# A minibinder on the strands and loops of a PemK/MazF toxin

The binder covered a surface of short strands and flanking loops, with nonpolar side chains near the middle and lysines, arginines and hydroxyl groups around them. The target was a type II toxin-antitoxin system PemK/MazF family toxin from Candidatus Desantisbacteria. The binder, an 81-residue minibinder, laid its second helix across this surface, with the first and third helices reaching the edges. Every structure and binding outcome described here was computed rather than measured.

Target sequence: MQYMITFRQGEVIFVPFPFSDQTTAKQRPAVIVSSNEYNSSRADVIIAAITSVVRVIWIGDYRLRDWKEAGLVKPSVAKATLATIDKDMIKRKLGILTQTDLDGLSKSLIKVIEFKRV

Starting binder: GEEELENLILKFLSSKLDENTAMALLWYIQEVVDEEPGLTAIEAARKYVKDVAKQMKEQGKPITEEEYQELLKQAEEIAKN

Co-folded model of the target and the binder:
């Protein structure tokens, strides 16, 4: 019998991200950005990639303030590289973003996906 | 191949550190290695081991020369296959 694992917005997870470099998907940190309502009603979640090797900050990138509290070991950036993944692909939970970082990521992602008339 | 190398590194790190820290360091090392272009499998294996030693020192738990050489030997053997 397997216990039900819930996934919440802001959780930092390890998942095989579809970041093709040739033939294999590597386990990478990501943050769940889909709402808790979305997460509780579906078999999938929407995630944003996390990287620590960043030379330039682009629109939609958010530099985590509290990366250590989120379970990361280096200063890290959440990117507007989004994917929808099945919950079964999630191998481990590392932590959860602080509210400050969740708010900052929200503002950053809005710059990428907000619809506006010009 | 690369999965076997990553499992070797994770096992080594987990013997010294708690599992969450070991996994996060493995991910960091993977990212650093992947950002260096043109590495052969052997060169990547050597870089993994060098970066393990660097990160263990930063964690306040420097590895011995004997540990380094043993890990290097195993990593190179994996990379040859």
């Amino acid at each position: 019998m397997q216990y039900m694992i819930t996934f919440r917005q802001g959780e930092v997870i390890f998942v095989p991200f579809p970041f093709s470099d040739q033939t294999t998907a590597k386990q990478r940190p990501a943050v769940i950005v889909s709402s808790n309502e979305y997460n509780s009603s579906r078999a999938d979640v929407i995630i944003a990639a996390i990287t620590s090797v960043v030379r330039v900050i682009w629109i939609g990138d958010y530099r985590l303030r509290d990366w250590k509290e989120a379970g990361l070991v280096k200063p890290s950036v959440a990117k507007a590289t989004l994917a929808t993944i099945d919950k079964d692909m999630i191998k481990r939970k590392l932590g959860i973003l602080t509210q400050t970082d969740l708010d900052g990521l929200s503002k950053s992602l809005i710059k990428v996906i907000e619809f506006k008339r010009v | 191949g690369e999965e076997e190398l990553e499992n070797l590194i994770l096992k080594f790190l987990s013997s010294k550190l708690d599992e969450n820290t070991a996994m996060a360091l493995l991910w960091y090392i993977q990212e650093v290695v992947d950002e260096e272009p043109g590495l052969t499998a052997i060169e990547a294996a050597r870089k993994y081991v060098k970066d393990v030693a660097k990160q263990m020192k930063e964690q306040g738990k420097p590895i011995t020369e004997e540990e380094y050489q043993e890990l290097l030997k195993q990593a190179e053997e994996i990379a040859k296959n």

Each candidate was made from, and compared with, the best design so far, called the template.

## The edge at target Lys26 and the central strands

The first candidate was E2Q+D34N. Binder Glu2 on helix 1 had formed a salt bridge with target Lys26, and binder Asp34 on helix 2 had paired with target Lys26 and Arg28. The variant's predicted affinity was maintained, and the starting design remained the template. Binder Gln2 only grazed the lysine and Asn34 had no lasting partner, while binder Glu31 gained a hydrogen bond to the backbone of target Val53. The lost salt bridges were probably worth little, as is common for charge pairs near solvent.

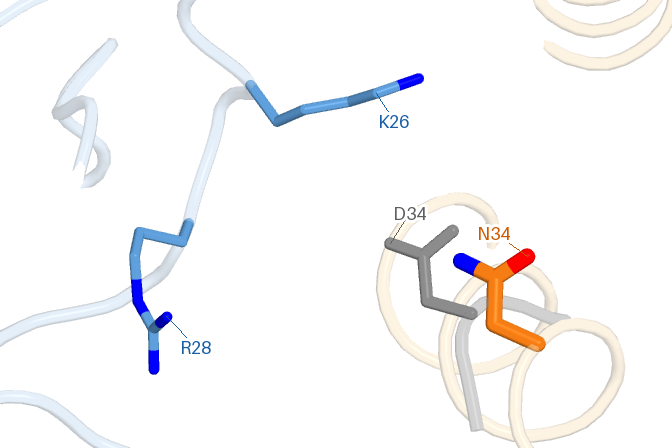
D34N beside target Lys26 and Arg28, with the old side chain in gray, the new one in orange and target residues in blue. In every panel, a dashed line is a polar contact in that particular model; only those that persist from model to model count as bonds in the text.

In E6L+W27F, binder Glu6 on helix 1 had only brushed target Lys26, whereas Trp27, midway along binder helix 2, had covered target Phe14, Arg28, Pro29, Ile50, Thr51 and Ser52. The modelled association was favored over that of the template, and both substitutions were carried forward. Binder Leu6 rested against target Lys26, and Phe27 kept only target Arg28 and Pro29. Binder Met23 reached target Gln27 and binder Tyr28 reached target Val53, although binder Asp34 lost its salt bridges. Either leucine against the lysine's hydrocarbon stem or a better-fitting ring could have helped.

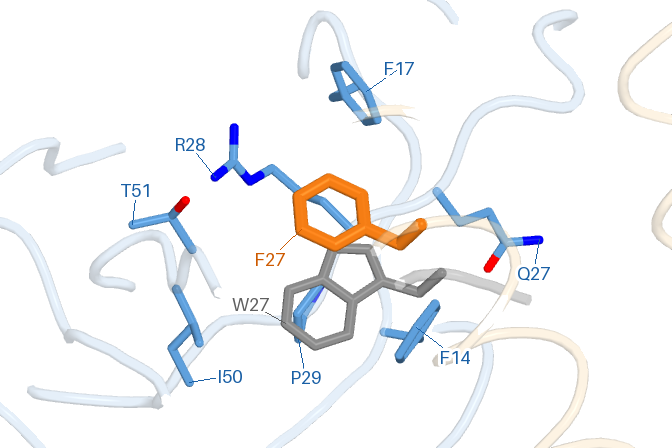
W27F among target Phe14, Arg28, Pro29, Ile50 and Thr51.

F27W+Q30D changed binder Phe27, which sat on target Arg28 and Pro29, and binder Gln30, which lay against target Lys26. The binder's predicted hold loosened, and the template was kept. Tryptophan spread over target Phe14, Thr51 and Ser52 again, and binder Asp30 and Asp34 both formed salt bridges with target Lys26. Packing by binder Asn20, Met23 and Tyr28 on target Leu94, Gln27 and Val53, respectively, disappeared, which may have outweighed those gains.

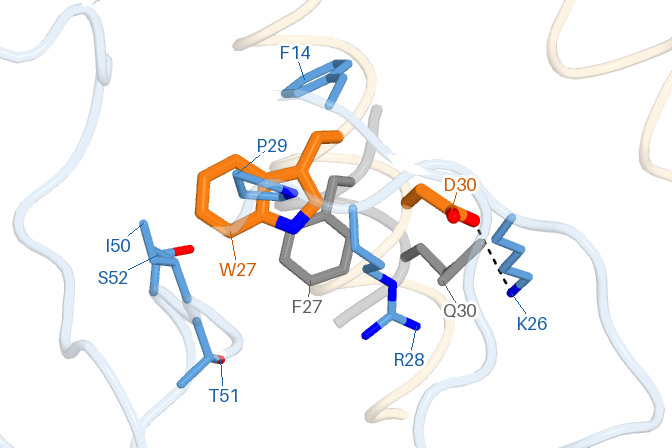
F27W+Q30D with target Phe14, Lys26, Arg28, Pro29 and Ile50 through Ser52.

The next candidate carried F27W alone, again replacing the ring on target Arg28 and Pro29. It was a weaker predicted hit than the template and was set aside. Binder Trp27 recovered all its original contacts, while binder Met23 left target Gln27 and binder Tyr28 left target Val53. This isolated a preference for phenylalanine despite its smaller footprint. The bulkier indole may have altered how the helix sat, though the contacts did not establish a cause.

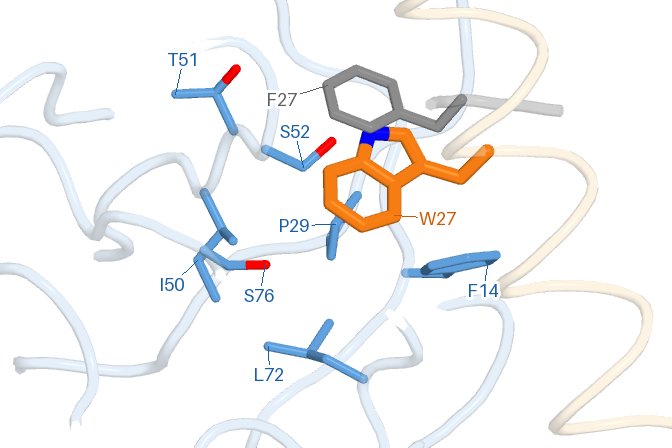
F27W near target Phe14, Pro29, Ile50, Thr51 and Ser52.

Q30L+E58D altered both sides of the interface, where binder Gln30 had leaned on target Lys26 and binder Glu58, on helix 3, had formed a salt bridge with target Lys74. Predicted affinity decreased sharply, so the template stood. No reliable bound arrangement emerged, leaving no contacts to interpret and no way to divide the loss between the substitutions.

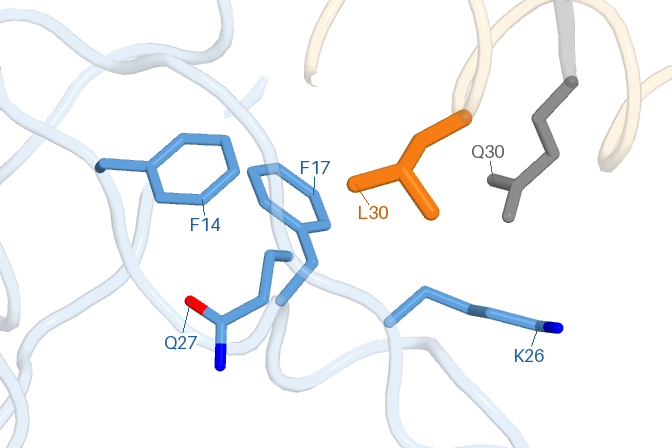
Q30L with target Phe14, Phe17, Lys26 and Gln27.

## The nonpolar patch around target Phe14

In A24L+Q55E, binder Ala24 on helix 2 had touched target Phe14 and Val73, and binder Gln55 on helix 3 had hydrogen-bonded to target Lys74. Association was predicted to be more favorable, and this candidate became the template. Binder Leu24 kept the alanine's partners and added target Pro29, Leu72 and Leu94, while binder Glu55 made a salt bridge with the lysine. Fuller burial of the nonpolar patch and the new charge pair were both plausible contributors.

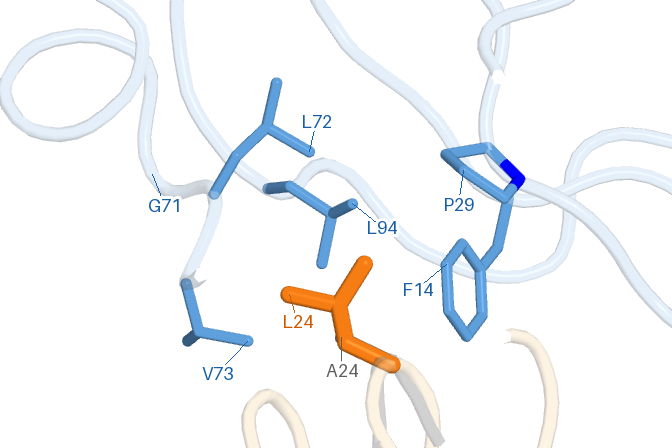
A24L among target Phe14, Pro29, Leu72, Val73 and Leu94.

L24V+Q30D replaced binder Leu24 on that patch and binder Gln30 beside target Lys26. The modelled hold on the target loosened, and neither substitution was retained. Binder Val24 still met target Phe14, Val73 and Leu94 but fell short of Pro29 and Leu72. Binder Asp30 paired with target Lys26 as binder Leu6 came away from it. Valine's shorter reach and lower helix propensity offered one explanation, but the aspartate could have shared the cost.

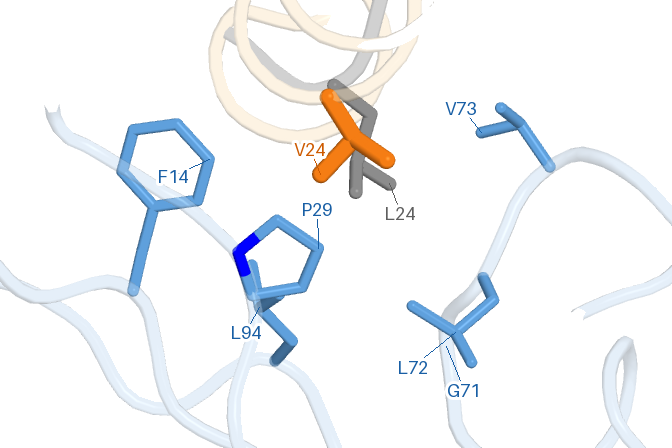
L24V with target Phe14, Pro29, Leu72, Val73 and Leu94.

E3M+F27P changed binder Glu3 on helix 1, which had touched target Ala25, and binder Phe27 over target Arg28 and Pro29. This binder was a far weaker computed hit than the template and was dropped. Binder Met3 found no consistent partner, and binder Pro27 touched target Phe14, Arg28 and Pro29. Binder Leu6, Glu19 and Asn20 all lost packing. Proline lacks the backbone hydrogen needed within a helix, so it probably disturbed helix 2, although its effect was not isolated.

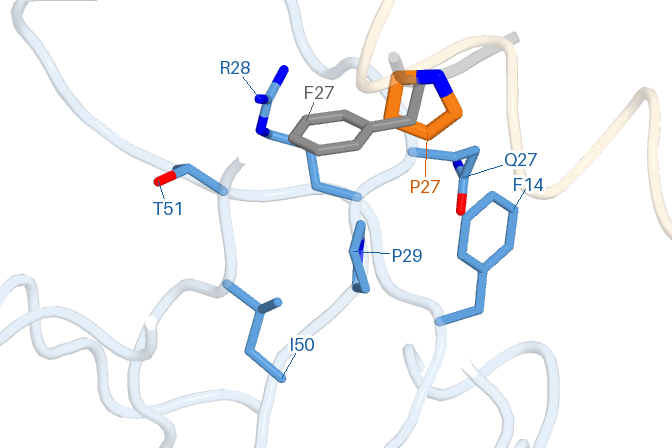
F27P near target Phe14, Gln27, Arg28 and Pro29.

M23W enlarged binder Met23, a helix 2 residue lying on target Phe14 and Arg92. Predicted affinity was maintained, and the template kept methionine. The tryptophan stayed on target Phe14 but exchanged Arg92 for Ala25 and Gln27, apparently a roughly even trade.

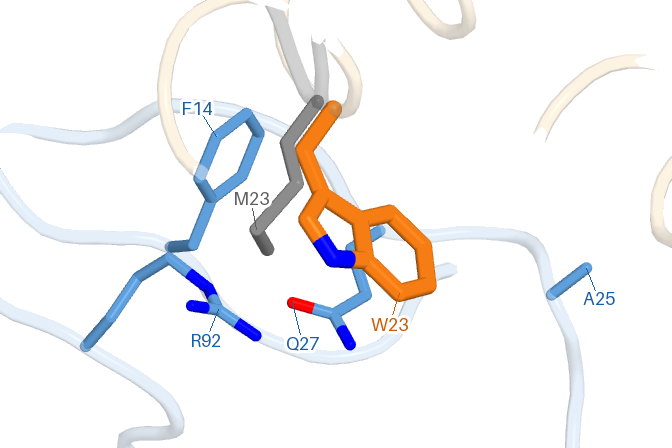
M23W with target Phe14, Ala25, Gln27 and Arg92.

## Target Lys74, the Ser52 loop and the adjoining center

E58D shortened binder Glu58, a salt-bridge partner of target Lys74. The modelled association was on par with that of the template, which stayed unchanged. Binder Asp58 made no persistent contact, so its bridge seemed dispensable, perhaps because binder Glu55 also paired with that lysine. This cast suspicion on Q30L in the earlier Q30L+E58D candidate, with the caveat that Glu55 had been absent then.

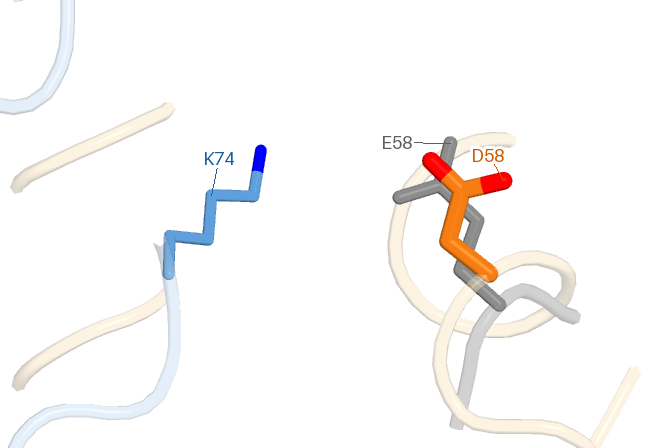
E58D beside target Lys74.

In E31R+D34N, binder Glu31 on helix 2 had hydrogen-bonded to target Thr51 and Ser52, including the serine's backbone, and had lain against target Thr51 and Val53. Binder Asp34 had a salt bridge to target Lys26 in this template. The predicted hold loosened greatly, and the candidate was discarded. The binder could not be placed with confidence. Since D34N had been tolerated alongside E2Q, arginine was the likelier cause: it cannot accept hydrogen bonds as glutamate does, and it brought positive charge to an already basic surface.

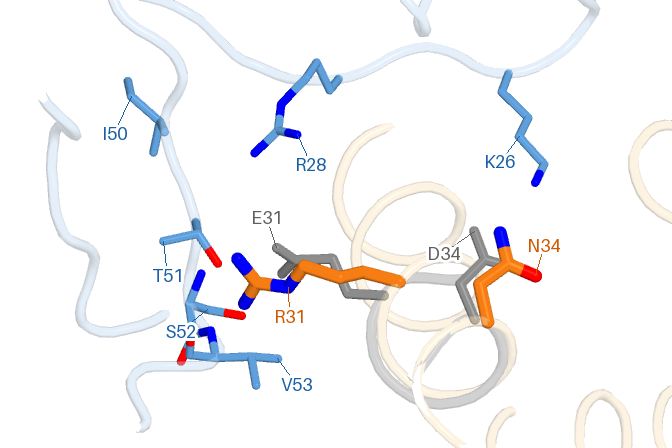
E31R+D34N laid onto the earlier design's pose, with target Lys26, Arg28 and Ile50 through Val53.

L24A+F27W restored two starting residues, replacing binder Leu24 on the nonpolar patch and binder Phe27 on target Arg28 and Pro29. The result was a much weaker predicted hit, and the template stood. Binder Ala24 touched only target Val73, while binder Trp27 extended to target Ile50, Thr51 and Ser52. The drop exceeded that for F27W alone on an earlier template, suggesting that the leucine's packing mattered too.

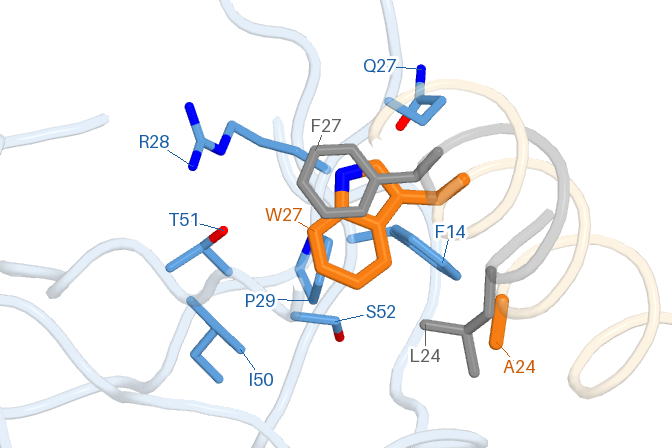
L24A+F27W with target Phe14, Arg28, Pro29 and Ile50 through Ser52.

Y28H changed binder Tyr28 on helix 2, whose ring had rested on target Ser52, Val73 and Lys74. The variant's computed affinity increased, making it the new template. Binder His28 stayed against target Ser52 and Lys74 and added a hydrogen bond to the serine. Binder Leu25 now met target Val73, and binder Glu35 met target Val53. A compact ring with hydrogen-bonding nitrogens probably suited this polar spot between loops.

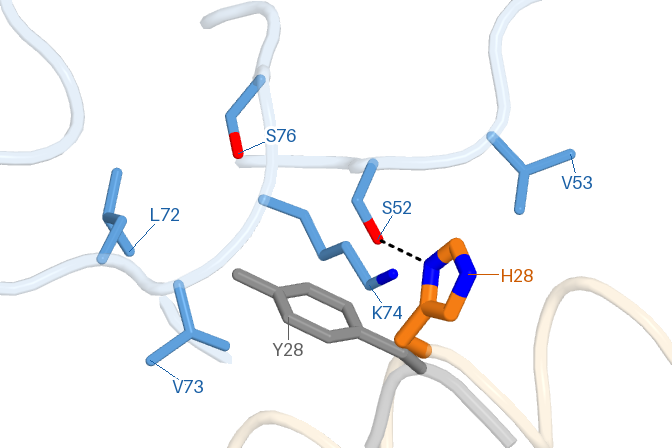
Y28H among target Ser52, Val53, Val73 and Lys74.

F27W+Q59M changed binder Phe27, still on target Arg28 and Pro29, and binder Gln59 on helix 3, which had no regular target contact. Predicted association was disfavored relative to the template, and both substitutions were left behind. Binder Met59 also stayed clear of the target. Tryptophan again covered its wider footprint, and binder Asp34 paired with target Lys26 while binder Leu6 lost contact there. Given the result for F27W alone, tryptophan was the more likely source of the loss.

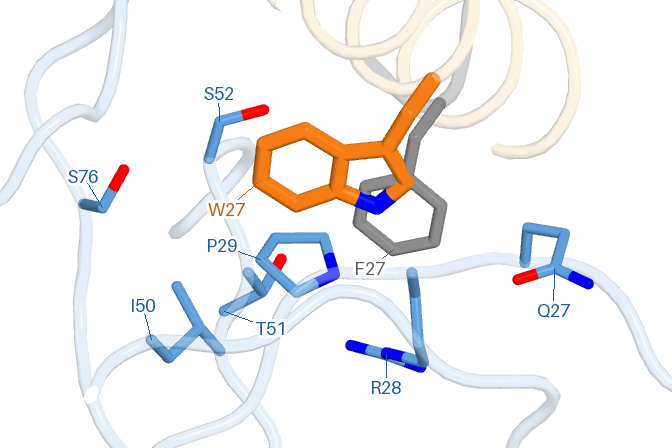
F27W with target Gln27, Arg28, Pro29 and Ile50 through Ser52.

## The flanking loops at target Ala25 and Val53

N7K put a positive charge on helix 1, where binder Asn7 had only skimmed target Ala25. The modelled hold was unchanged, as was the template. Lysine made the same glancing contact, suggesting that the position was too peripheral for this change to matter.

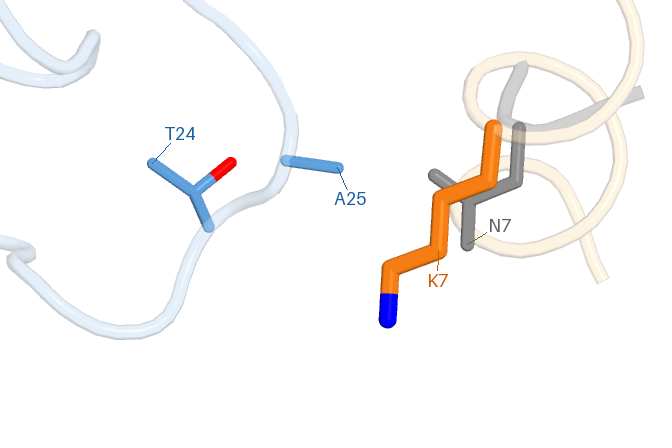
N7K near target Thr24 and Ala25.

E31L+E35V replaced two acids on helix 2. Binder Glu31 had hydrogen-bonded to target Thr51 and Ser52, and binder Glu35 had lain against target Val53 and Arg55. This binder was a weaker predicted hit than the template and was not kept. Binder Leu31 touched target Thr51, Ser52 and Val54 without hydrogen bonds, and binder Val35 scarcely reached target Val54. Nonpolar contact apparently could not replace the polar network, though lost packing at binder position 35 may also have counted.

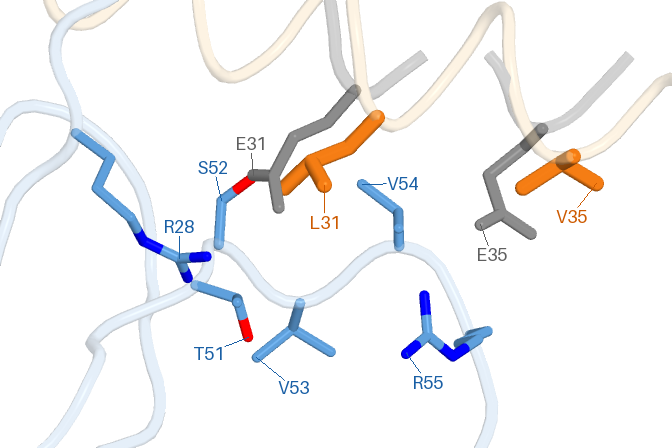
E31L+E35V with target Arg28 and Thr51 through Arg55.

In T21E+E31F, binder Thr21 near the start of helix 2 had touched target Val73, and binder Glu31 had engaged target Thr51 through Val53. Predicted affinity decreased steeply, and the template was retained. No dependable complex was modelled, so contacts could not explain the result. Both a bulky ring in place of a hydrogen-bond acceptor and a charge beside a valine were plausible liabilities.

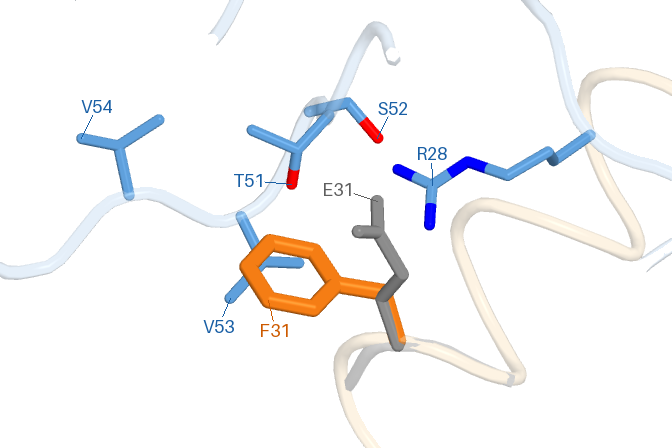
E31F laid onto the earlier design's pose, with target Arg28 and Thr51 through Val54.

## The whole interface

The best design was the template established by Y28H. It carried E6L+A24L+W27F+Y28H+Q55E and was predicted to bind far better than the starting design, with a confidently modelled interface.

Final binder: GEEELLNLILKFLSSKLDENTAMLLLFHIQEVVDEEPGLTAIEAARKYVKDVAKEMKEQGKPITEEEYQELLKQAEEIAKN

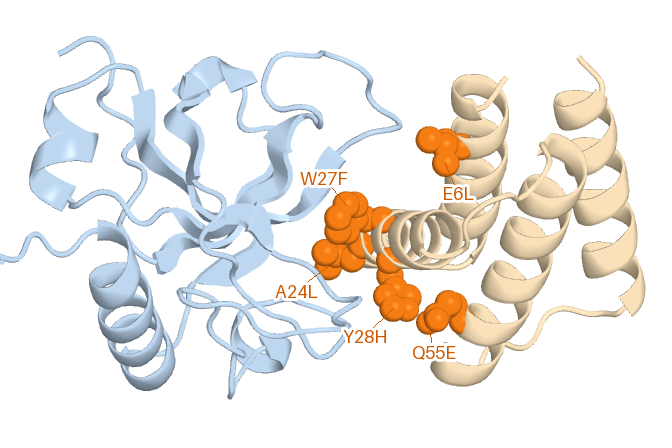
The final complex, with the target in pale blue, the binder in pale orange and side chains that differ from the start as orange spheres.

The predictions favored a binder whose second helix carried the interface through positions 24, 27, 28 and 31. They favored leucine at 24, long enough to span target Phe14, Pro29, Leu72, Val73 and Leu94, and phenylalanine at 27 against target Arg28 and Pro29. On the polar side, they favored histidine at 28, hydrogen-bonded to target Ser52, and glutamate at 31, accepting hydrogen bonds from target Thr51 and Ser52. Single substitutions supported the choices at 27 and 28, whereas those at 24 and 31 were inferred from paired changes.

At the edges, binder Leu6 on target Lys26 and binder Glu55 on target Lys74 accompanied predicted gains but were never tested alone. Binder positions 2, 7, 23, 34 and 58 tolerated the changes tried. The predictions disfavored tryptophan at binder position 27, despite its broader contact. They also disfavored candidates carrying proline at 27, a smaller side chain at 24, aspartate or leucine at 30, or arginine or a nonpolar residue at 31, although each of these came with a second substitution.